Interviewer: How does a binder grip a site where greasy helix surfaces sit among acidic side chains and exposed backbone? Our target is an XRE-family helix-turn-helix transcriptional regulator from Nocardiaceae, possibly just one domain of it.

The target sequence is: MHTTVRTHTLARMSKAPEIKIHHRMRIAREEAGFEQGQLAELVGVSRNTISAAEKGRTAPRRILINAWAVACDVPVDWLITGETQT

The starting nanobody, numbered sequentially along its chain, is: QVQLQESGGGSVQPGGSLTLSCAASGYTFSSYPAGWFRQAPGKENEGVAAISRSGVSTTYADSVKGRFTISRDNAKDTVYLRMNSLKPEDTAIYYCASYGFNFLTGTVNSYWGQGTQVTVSS

A model of the two together, with the target as the first chain:
Amino acid sequence: MHTTVRTHTLARMSKAPEIKIHHRMRIAREEAGFEQGQLAELVGVSRNTISAAEKGRTAPRRILINAWAVACDVPVDWLITGETQT
Amino acid sequence: QVQLQESGGGSVQPGGSLTLSCAASGYTFSSYPAGWFRQAPGKENEGVAAISRSGVSTTYADSVKGRFTISRDNAKDTVYLRMNSLKPEDTAIYYCASYGFNFLTGTVNSYWGQGTQVTVSS
């Protein structure tokens, strides 16, 4: 059992996918411990609206982003940009 | 068993300030977001402000941005609404809400208090 030329697979073009707002929205919900239906109730939208936003099928409006951040206890700036602010 | 009790309402002249308080009991207040909504006579509920359980996120209705500040003290199980630059159109009964508060519609799905009257006479 020896190391071999694994560098060939590492040399292929690898591009880490960009983490987007819909990924952070799902992370926020899961870290807060909510099912999609529970978050839908807290935010005041349908479960399908939560699901579509998390899958990137819809661009969330700012009022939805704000309500999501409050419900899940995350900074709104992190949700929008992925960066923490002071 | 669950109770939300608002206080701090009253009458004030335009441009004045008031701070509302809402004391919570009968549940784990610090685990849930909290907020304020208001209802003027003959009008539908309007969501005013909401704050996340740790306070890291807040949101406000456009009509009160820059004038009102929501805050909470989880050690006292209390949420506050500091209202500055009050206008006659802020006249309403103000209710606090927790768990199931729907800021988008101003609808409360679980618990709210009895309300406190704010009157801004022009």
């Amino acid at each position: 059992m020896h190391t071999t030329v694994r560098t060939h697979t590492l040399a292929r073009m690898s591009k880490a996918p960009e983490i987007k707002i819909h990924h952070r929205m799902r992370i926020a919900r899961e870290e807060a411990g909510f099912e999609q239906g529970q978050l839908a109730e807290l935010v005041g939208v349908s479960r399908n609206t939560i699901s579509a936003a998390e899958k990137g099928r819809t661009a969330p409006r700012r009022i939805l982003i704000n309500a999501w951040a409050v419900a899940c206890d995350v900074p709104v700036d992190w949700l929008i940009t992925g960066e923490t602010q002071t | 068993q669950v109770q939300l009790q608002e206080s701090g309402g009253g009458s004030v002249q335009p441009g004045g300030s008031l701070t509302l308080s809402c004391a919570a009991s009968g549940y784990t207040f610090s685990s849930y977001p909290a907020g304020w909504f208001r209802q003027a006579p003959g009008k539908e509920n309007e969501g005013v402000a909401a704050i996340s359980r740790s306070g890291v996120s807040t949101t406000y209705a456009d009509s009160v941005k820059g004038r009102f500040t929501i805050s909470r003290d989880n050690a006292k199980d209390t949420v506050y609404l500091r209202m500055n630059s009050l206008k006659p159109e802020d006249t309403a009964i103000y209710y606090c809400a927790s768990y199931g508060f729907n800021f988008l519609t101003g609808t409360v799905n679980s618990y709210w208090g009895q309300g406190t009257q704010v009157t801004v006479s022009s």

Designer: It has to cover the nonpolar surface while giving buried polar groups a partner. Initially, the binder's CDR2 loop lies against target Val70 and Asp73, while CDR3 reaches target Val43 and Gly44. All the complexes here are computed models, so every outcome is a prediction rather than a measurement.

Interviewer: What does A50E/S52N/F101Y/L104K do?

Designer: It is predicted to weaken binding greatly, and no reliable placement emerges. In the starting design, binder Ser52 hydrogen-bonds to target Asp73, and binder Leu104 rests on target Val43, Ile63 and Ala67. Lysine may suit that greasy patch poorly, though any of these swaps could contribute.

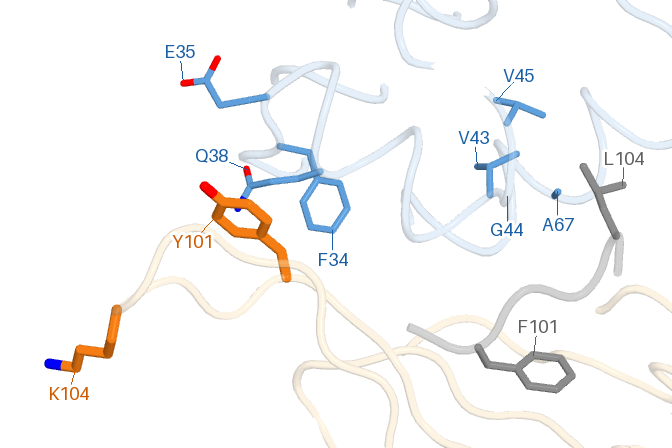
L104K/F101Y is overlaid on the earlier pose near target Gln38, Val43 and Ala67, with old side chains gray, new ones orange and target residues blue. In every panel, a dashed line is a polar contact in that particular model; the discussion ignores those that don't recur across predictions.

Interviewer: How about A34T/Y99R?

Designer: It comes out ahead in the prediction and becomes the current lead. Binder Arg99 in CDR3 grazes target Leu42, whereas the tyrosine had no steady contact, and binder Phe103 now meets target Ile63. Position 34 in CDR1 stays off the interface. These modest changes leave the gain partly unexplained.

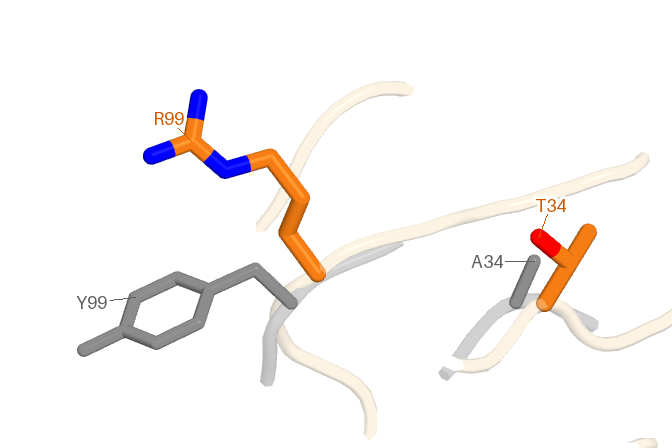
A34T/Y99R is shown with no target residue near enough to draw.

Interviewer: And I51Y/S57L, both in CDR2?

Designer: That candidate scores far below the current lead, with no dependable pose. Binder Ile51 only brushes target Val70, but binder Ser57 sits against target Ala69 and Val70 and hydrogen-bonds to the backbone of Val74. Leucine's side chain cannot make that bond, and either larger residue might crowd the loop.

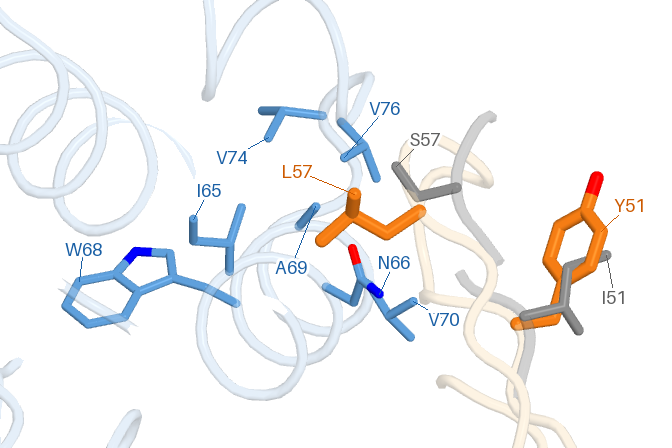
I51Y/S57L is overlaid on the earlier pose beside target Ala69, Val70 and Val74.

Interviewer: What happens with A50F/S52R/R53A/T59K?

Designer: It is predicted to impair binding severely, leaving the pose uncertain. It removes the binder's Ser52 hydroxyl and Arg53 salt bridge, both directed at target Asp73. It also enlarges binder positions 50 and 59 beside target Val70, so lost bonds and crowding are both plausible.

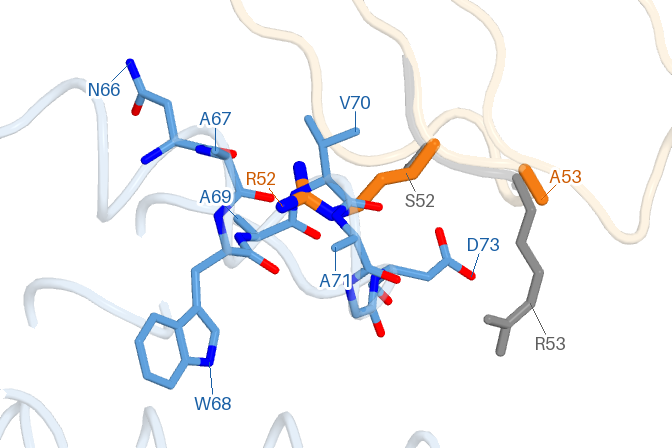
S52R/R53A is overlaid on the earlier pose near target Val70 and Asp73.

Interviewer: Where does S54K/S57A land?

Designer: It is a poorer predicted binder. Binder Lys54 keeps the backbone hydrogen bond to target Asp73 but loses serine's side-chain bond. Binder Ala57 still touches target Ala69 and Val70 but no longer bonds to Val74. The missing hydroxyls are the likely cost.

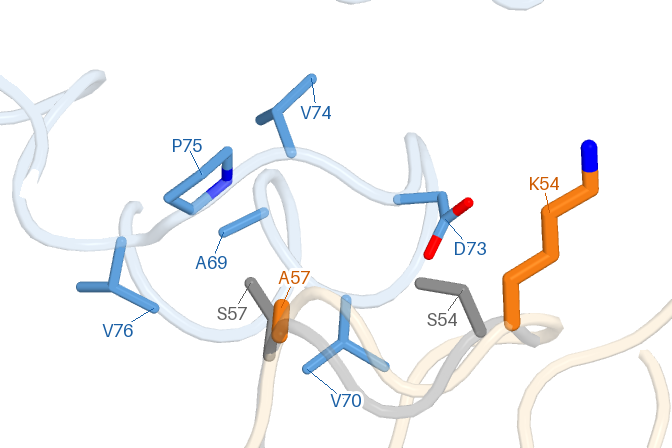
S54K/S57A appears with target Ala69, Val70, Asp73 and Val74.

Interviewer: What about P33Y/S52H?

Designer: It comes out far behind in the prediction, without a trustworthy pose. Binder Pro33 in CDR1 skims target Val70, while binder Ser52 fits against both Val70 and Asp73. A histidine ring may not fit there, though the tyrosine could also be responsible.

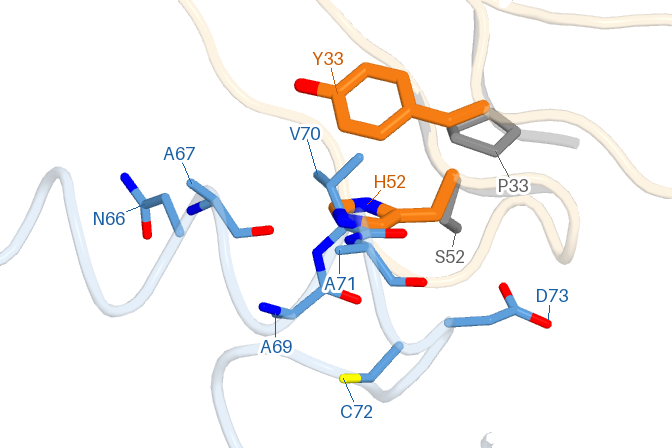
P33Y/S52H is overlaid on the earlier pose near target Val70, Ala71 and Asp73.

Interviewer: How does I51F/S54R fare?

Designer: It is a much poorer predicted binder, and its contacts are uncertain. Binder position 54 gives up the hydroxyl that bonds to target Asp73. Phenylalanine at binder position 51, on the fringe of target Val70, might also distort CDR2.

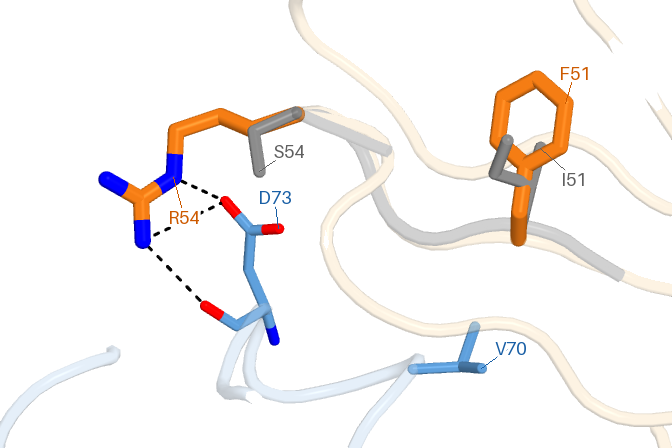
I51F/S54R is shown beside target Val70 and Asp73.

Interviewer: And S54N/N102P?

Designer: It is predicted to weaken binding. Binder Asn54 bonds to target Asp73 only through its backbone, and binder Pro102 loses asparagine's bond to the backbone of target Gly44. Binder Phe101 gains contacts with target Leu42, Ala67 and Val70, apparently too little to compensate.

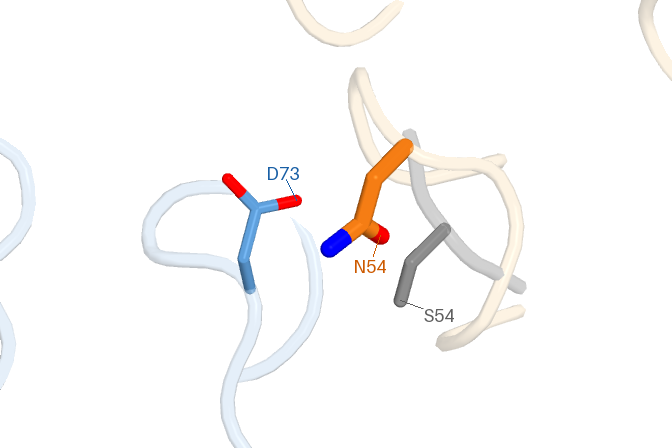
S54N is shown next to target Asp73.

Interviewer: What comes of S57T/F103R?

Designer: It is predicted to strengthen binding and becomes the current lead. Binder Thr57 retains a hydroxyl and bonds to the backbones of target Val74 and Val76. Binder Arg103 trades phenylalanine's contact with target Ile63 for a bond to the backbone of target Ala32. The pose shifts, shedding some packing, while binder Arg99 gains bonds to the backbones of target Glu41 and Leu42. Arginine suits exposed carbonyls near helix ends, but neither swap can take sole credit.

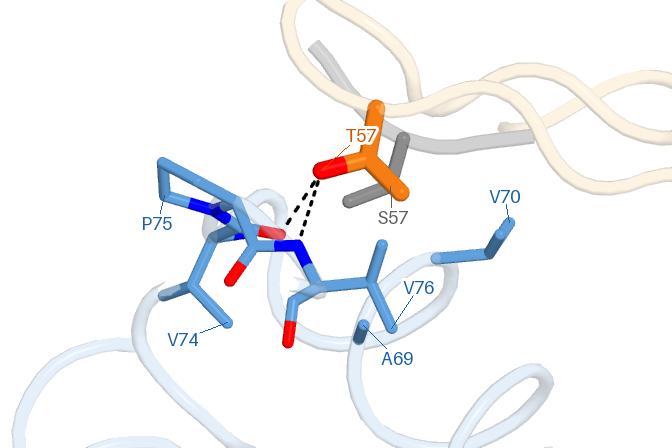
S57T appears with target Ala69, Val70, Val74 and Val76.

Interviewer: What does R53N/V108L do?

Designer: It scores far below the current lead and has no convincing pose. Asparagine cannot keep binder Arg53's salt bridge to target Asp73, and leucine may be too long where binder Val108 meets target Glu41 and Leu42. Their effects cannot be separated.

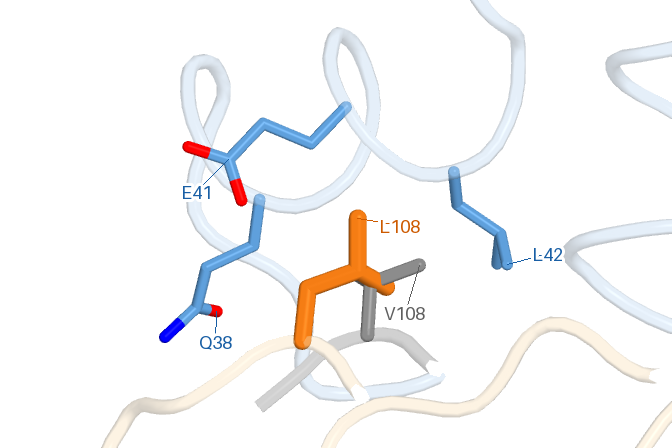
V108L is shown with target Gln38, Glu41 and Leu42.

Interviewer: How about S31L/P33S/V56G/N102D?

Designer: This is a better predicted binder, so all the swaps join the current lead. Binder Gly56 sheds most of valine's contact with target Asp73, Val74 and Pro75, and binder Ser33 only grazes target Val70. Binder positions 31 and 102 make no steady contact before or after. Binder Arg53 exchanges its salt bridge for a bond to target Ala71's backbone, while binder Thr57 settles against target Val70 and Val74 but loses its Val76 bond. Glycine may let CDR2 reseat, although the contacts offer no clear explanation.

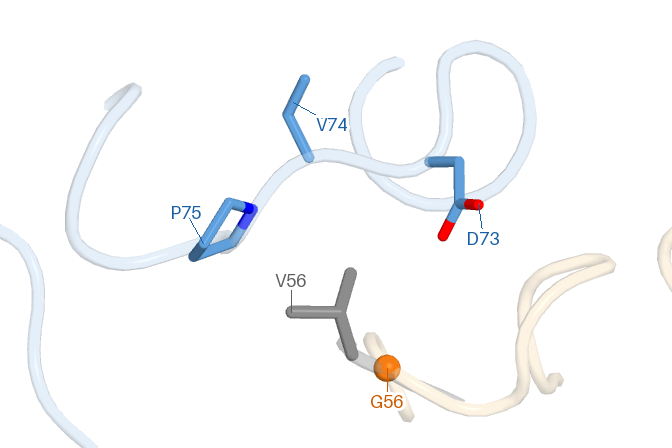
V56G appears beside target Asp73, Val74 and Pro75.

Interviewer: And S33Y/T57S/R99H/R103S?

Designer: It comes out behind in the prediction. Binder Tyr33 gains packing and a bond to target Leu42's backbone, but binder Ser57 keeps only its Val74 bond. Replacing the binder's arginines removes their bonds to target Glu41, Leu42, Ala32 and Gly33. The losses seem to outweigh the gain.

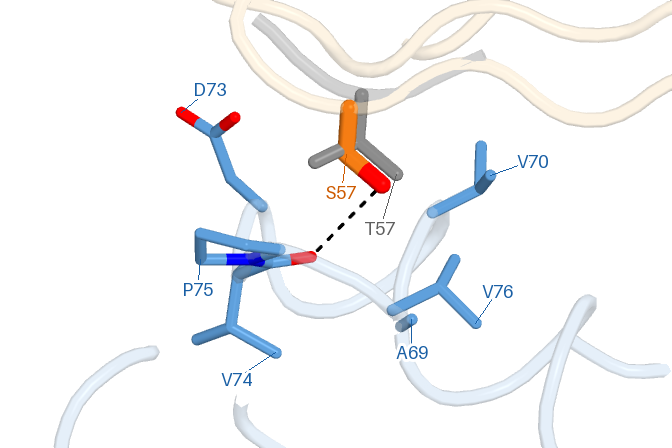
T57S is shown with target Ala69, Val70 and Val74.

Interviewer: Where does A50V/S52F/R53L/R103G land?

Designer: It is predicted to impair binding greatly, with no reliable placement. Binder positions 52, 53 and 103 all lose side chains that hydrogen-bond to the target. Valine and phenylalanine also add bulk against target Val70, where room is probably scarce.

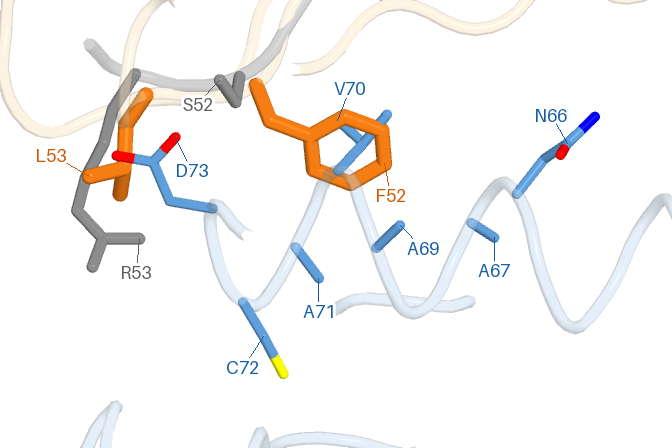
S52F/R53L is overlaid on the earlier pose near target Val70, Ala71 and Asp73.

Interviewer: What happens with S52K/F101D?

Designer: It comes out far behind in the prediction, its pose unresolved. Lysine at binder position 52 complements target Asp73 in charge but may be too long. Aspartate puts a charge where binder Phe101 lies against target Phe34 and Gln38, which could also hurt.

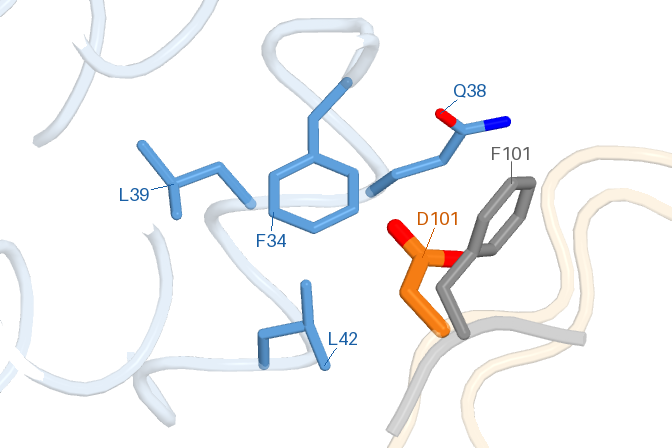
F101D is overlaid on the earlier pose beside target Phe34, Gln38 and Leu42.

Interviewer: How does S33A/T57Y fare?

Designer: It is a far poorer predicted binder, lacking a dependable pose. Binder Ser33 makes little contact, so suspicion falls on binder Tyr57. Its hydroxyl sits beyond a large ring, probably too far out to replace threonine's bond to target Val74.

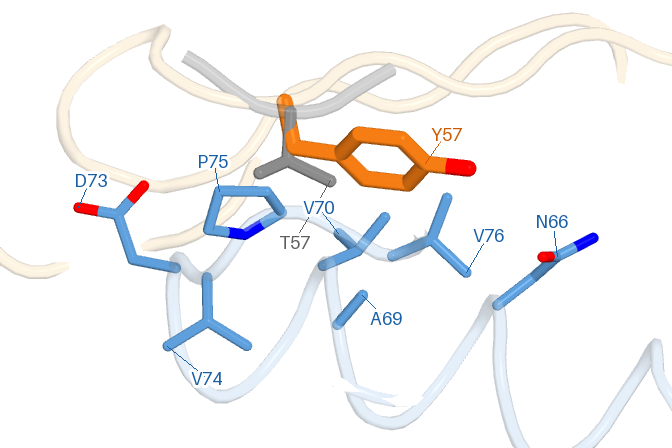
T57Y is overlaid on the earlier pose near target Ala69, Val70 and Val74.

Interviewer: What about T57V/V108A?

Designer: It scores below the current lead. Binder Val57 matches threonine's shape and keeps its packing, yet loses the hydrogen bond to target Val74. Binder Ala108 loses touch with target Gln38, though its backbone gains a bond to target Glu41. The missing hydroxyl is again a plausible cause, but it is not isolated.

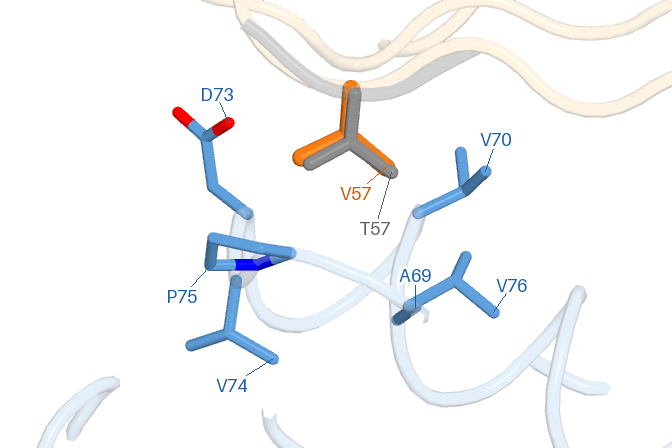
T57V appears with target Ala69, Val70, Asp73 and Val74.

Interviewer: Which design is best overall?

Designer: The one carrying A34T/Y99R, S57T/F103R and S31L/P33S/V56G/N102D. It is a far better predicted binder than the start, with a confidently modelled interface.

Its sequence is: QVQLQESGGGSVQPGGSLTLSCAASGYTFSLYSTGWFRQAPGKENEGVAAISRSGGTTTYADSVKGRFTISRDNAKDTVYLRMNSLKPEDTAIYYCASRGFDRLTGTVNSYWGQGTQVTVSS

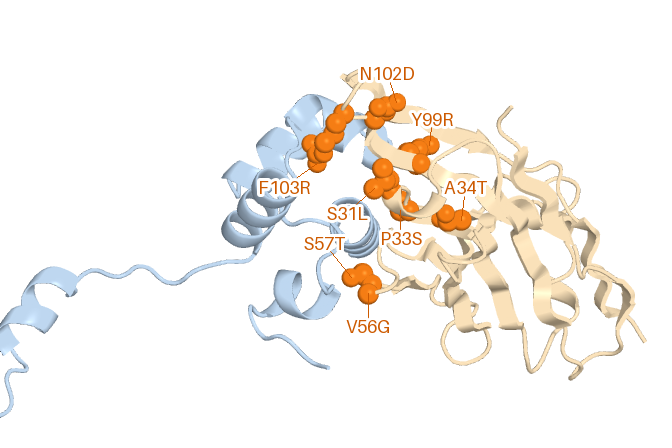
The whole complex is shown with the target pale blue, the binder pale orange and side chains that differ from the start as orange spheres.

Interviewer: So what does this target want from a binder?

Designer: The predictions favor a compact CDR2 over target Val70, with small hydroxyl side chains: binder Ser52 and Ser54 bonding to target Asp73, and binder Thr57 to the backbone of target Val74. Binder Ala50 and Thr59 complete the packing. Binder Arg53 reaches target Ala71's backbone, and its salt bridge appears dispensable.

In CDR3, they favor long hydrogen-bond donors, with binder Arg99 at the backbone of target Glu41 and Leu42, and binder Arg103 at that of target Ala32 and Gly33. The binder's nonpolar Phe101 and Val108 cover the target surface around Phe34, Gln38 and Leu42.

Because the swaps come in groups, these preferences are inferences. Still, the predictions consistently disfavor candidates that enlarge binder Ser52, replace Ser54, put an aromatic ring at position 51, or make position 57 bulky or strip its hydroxyl.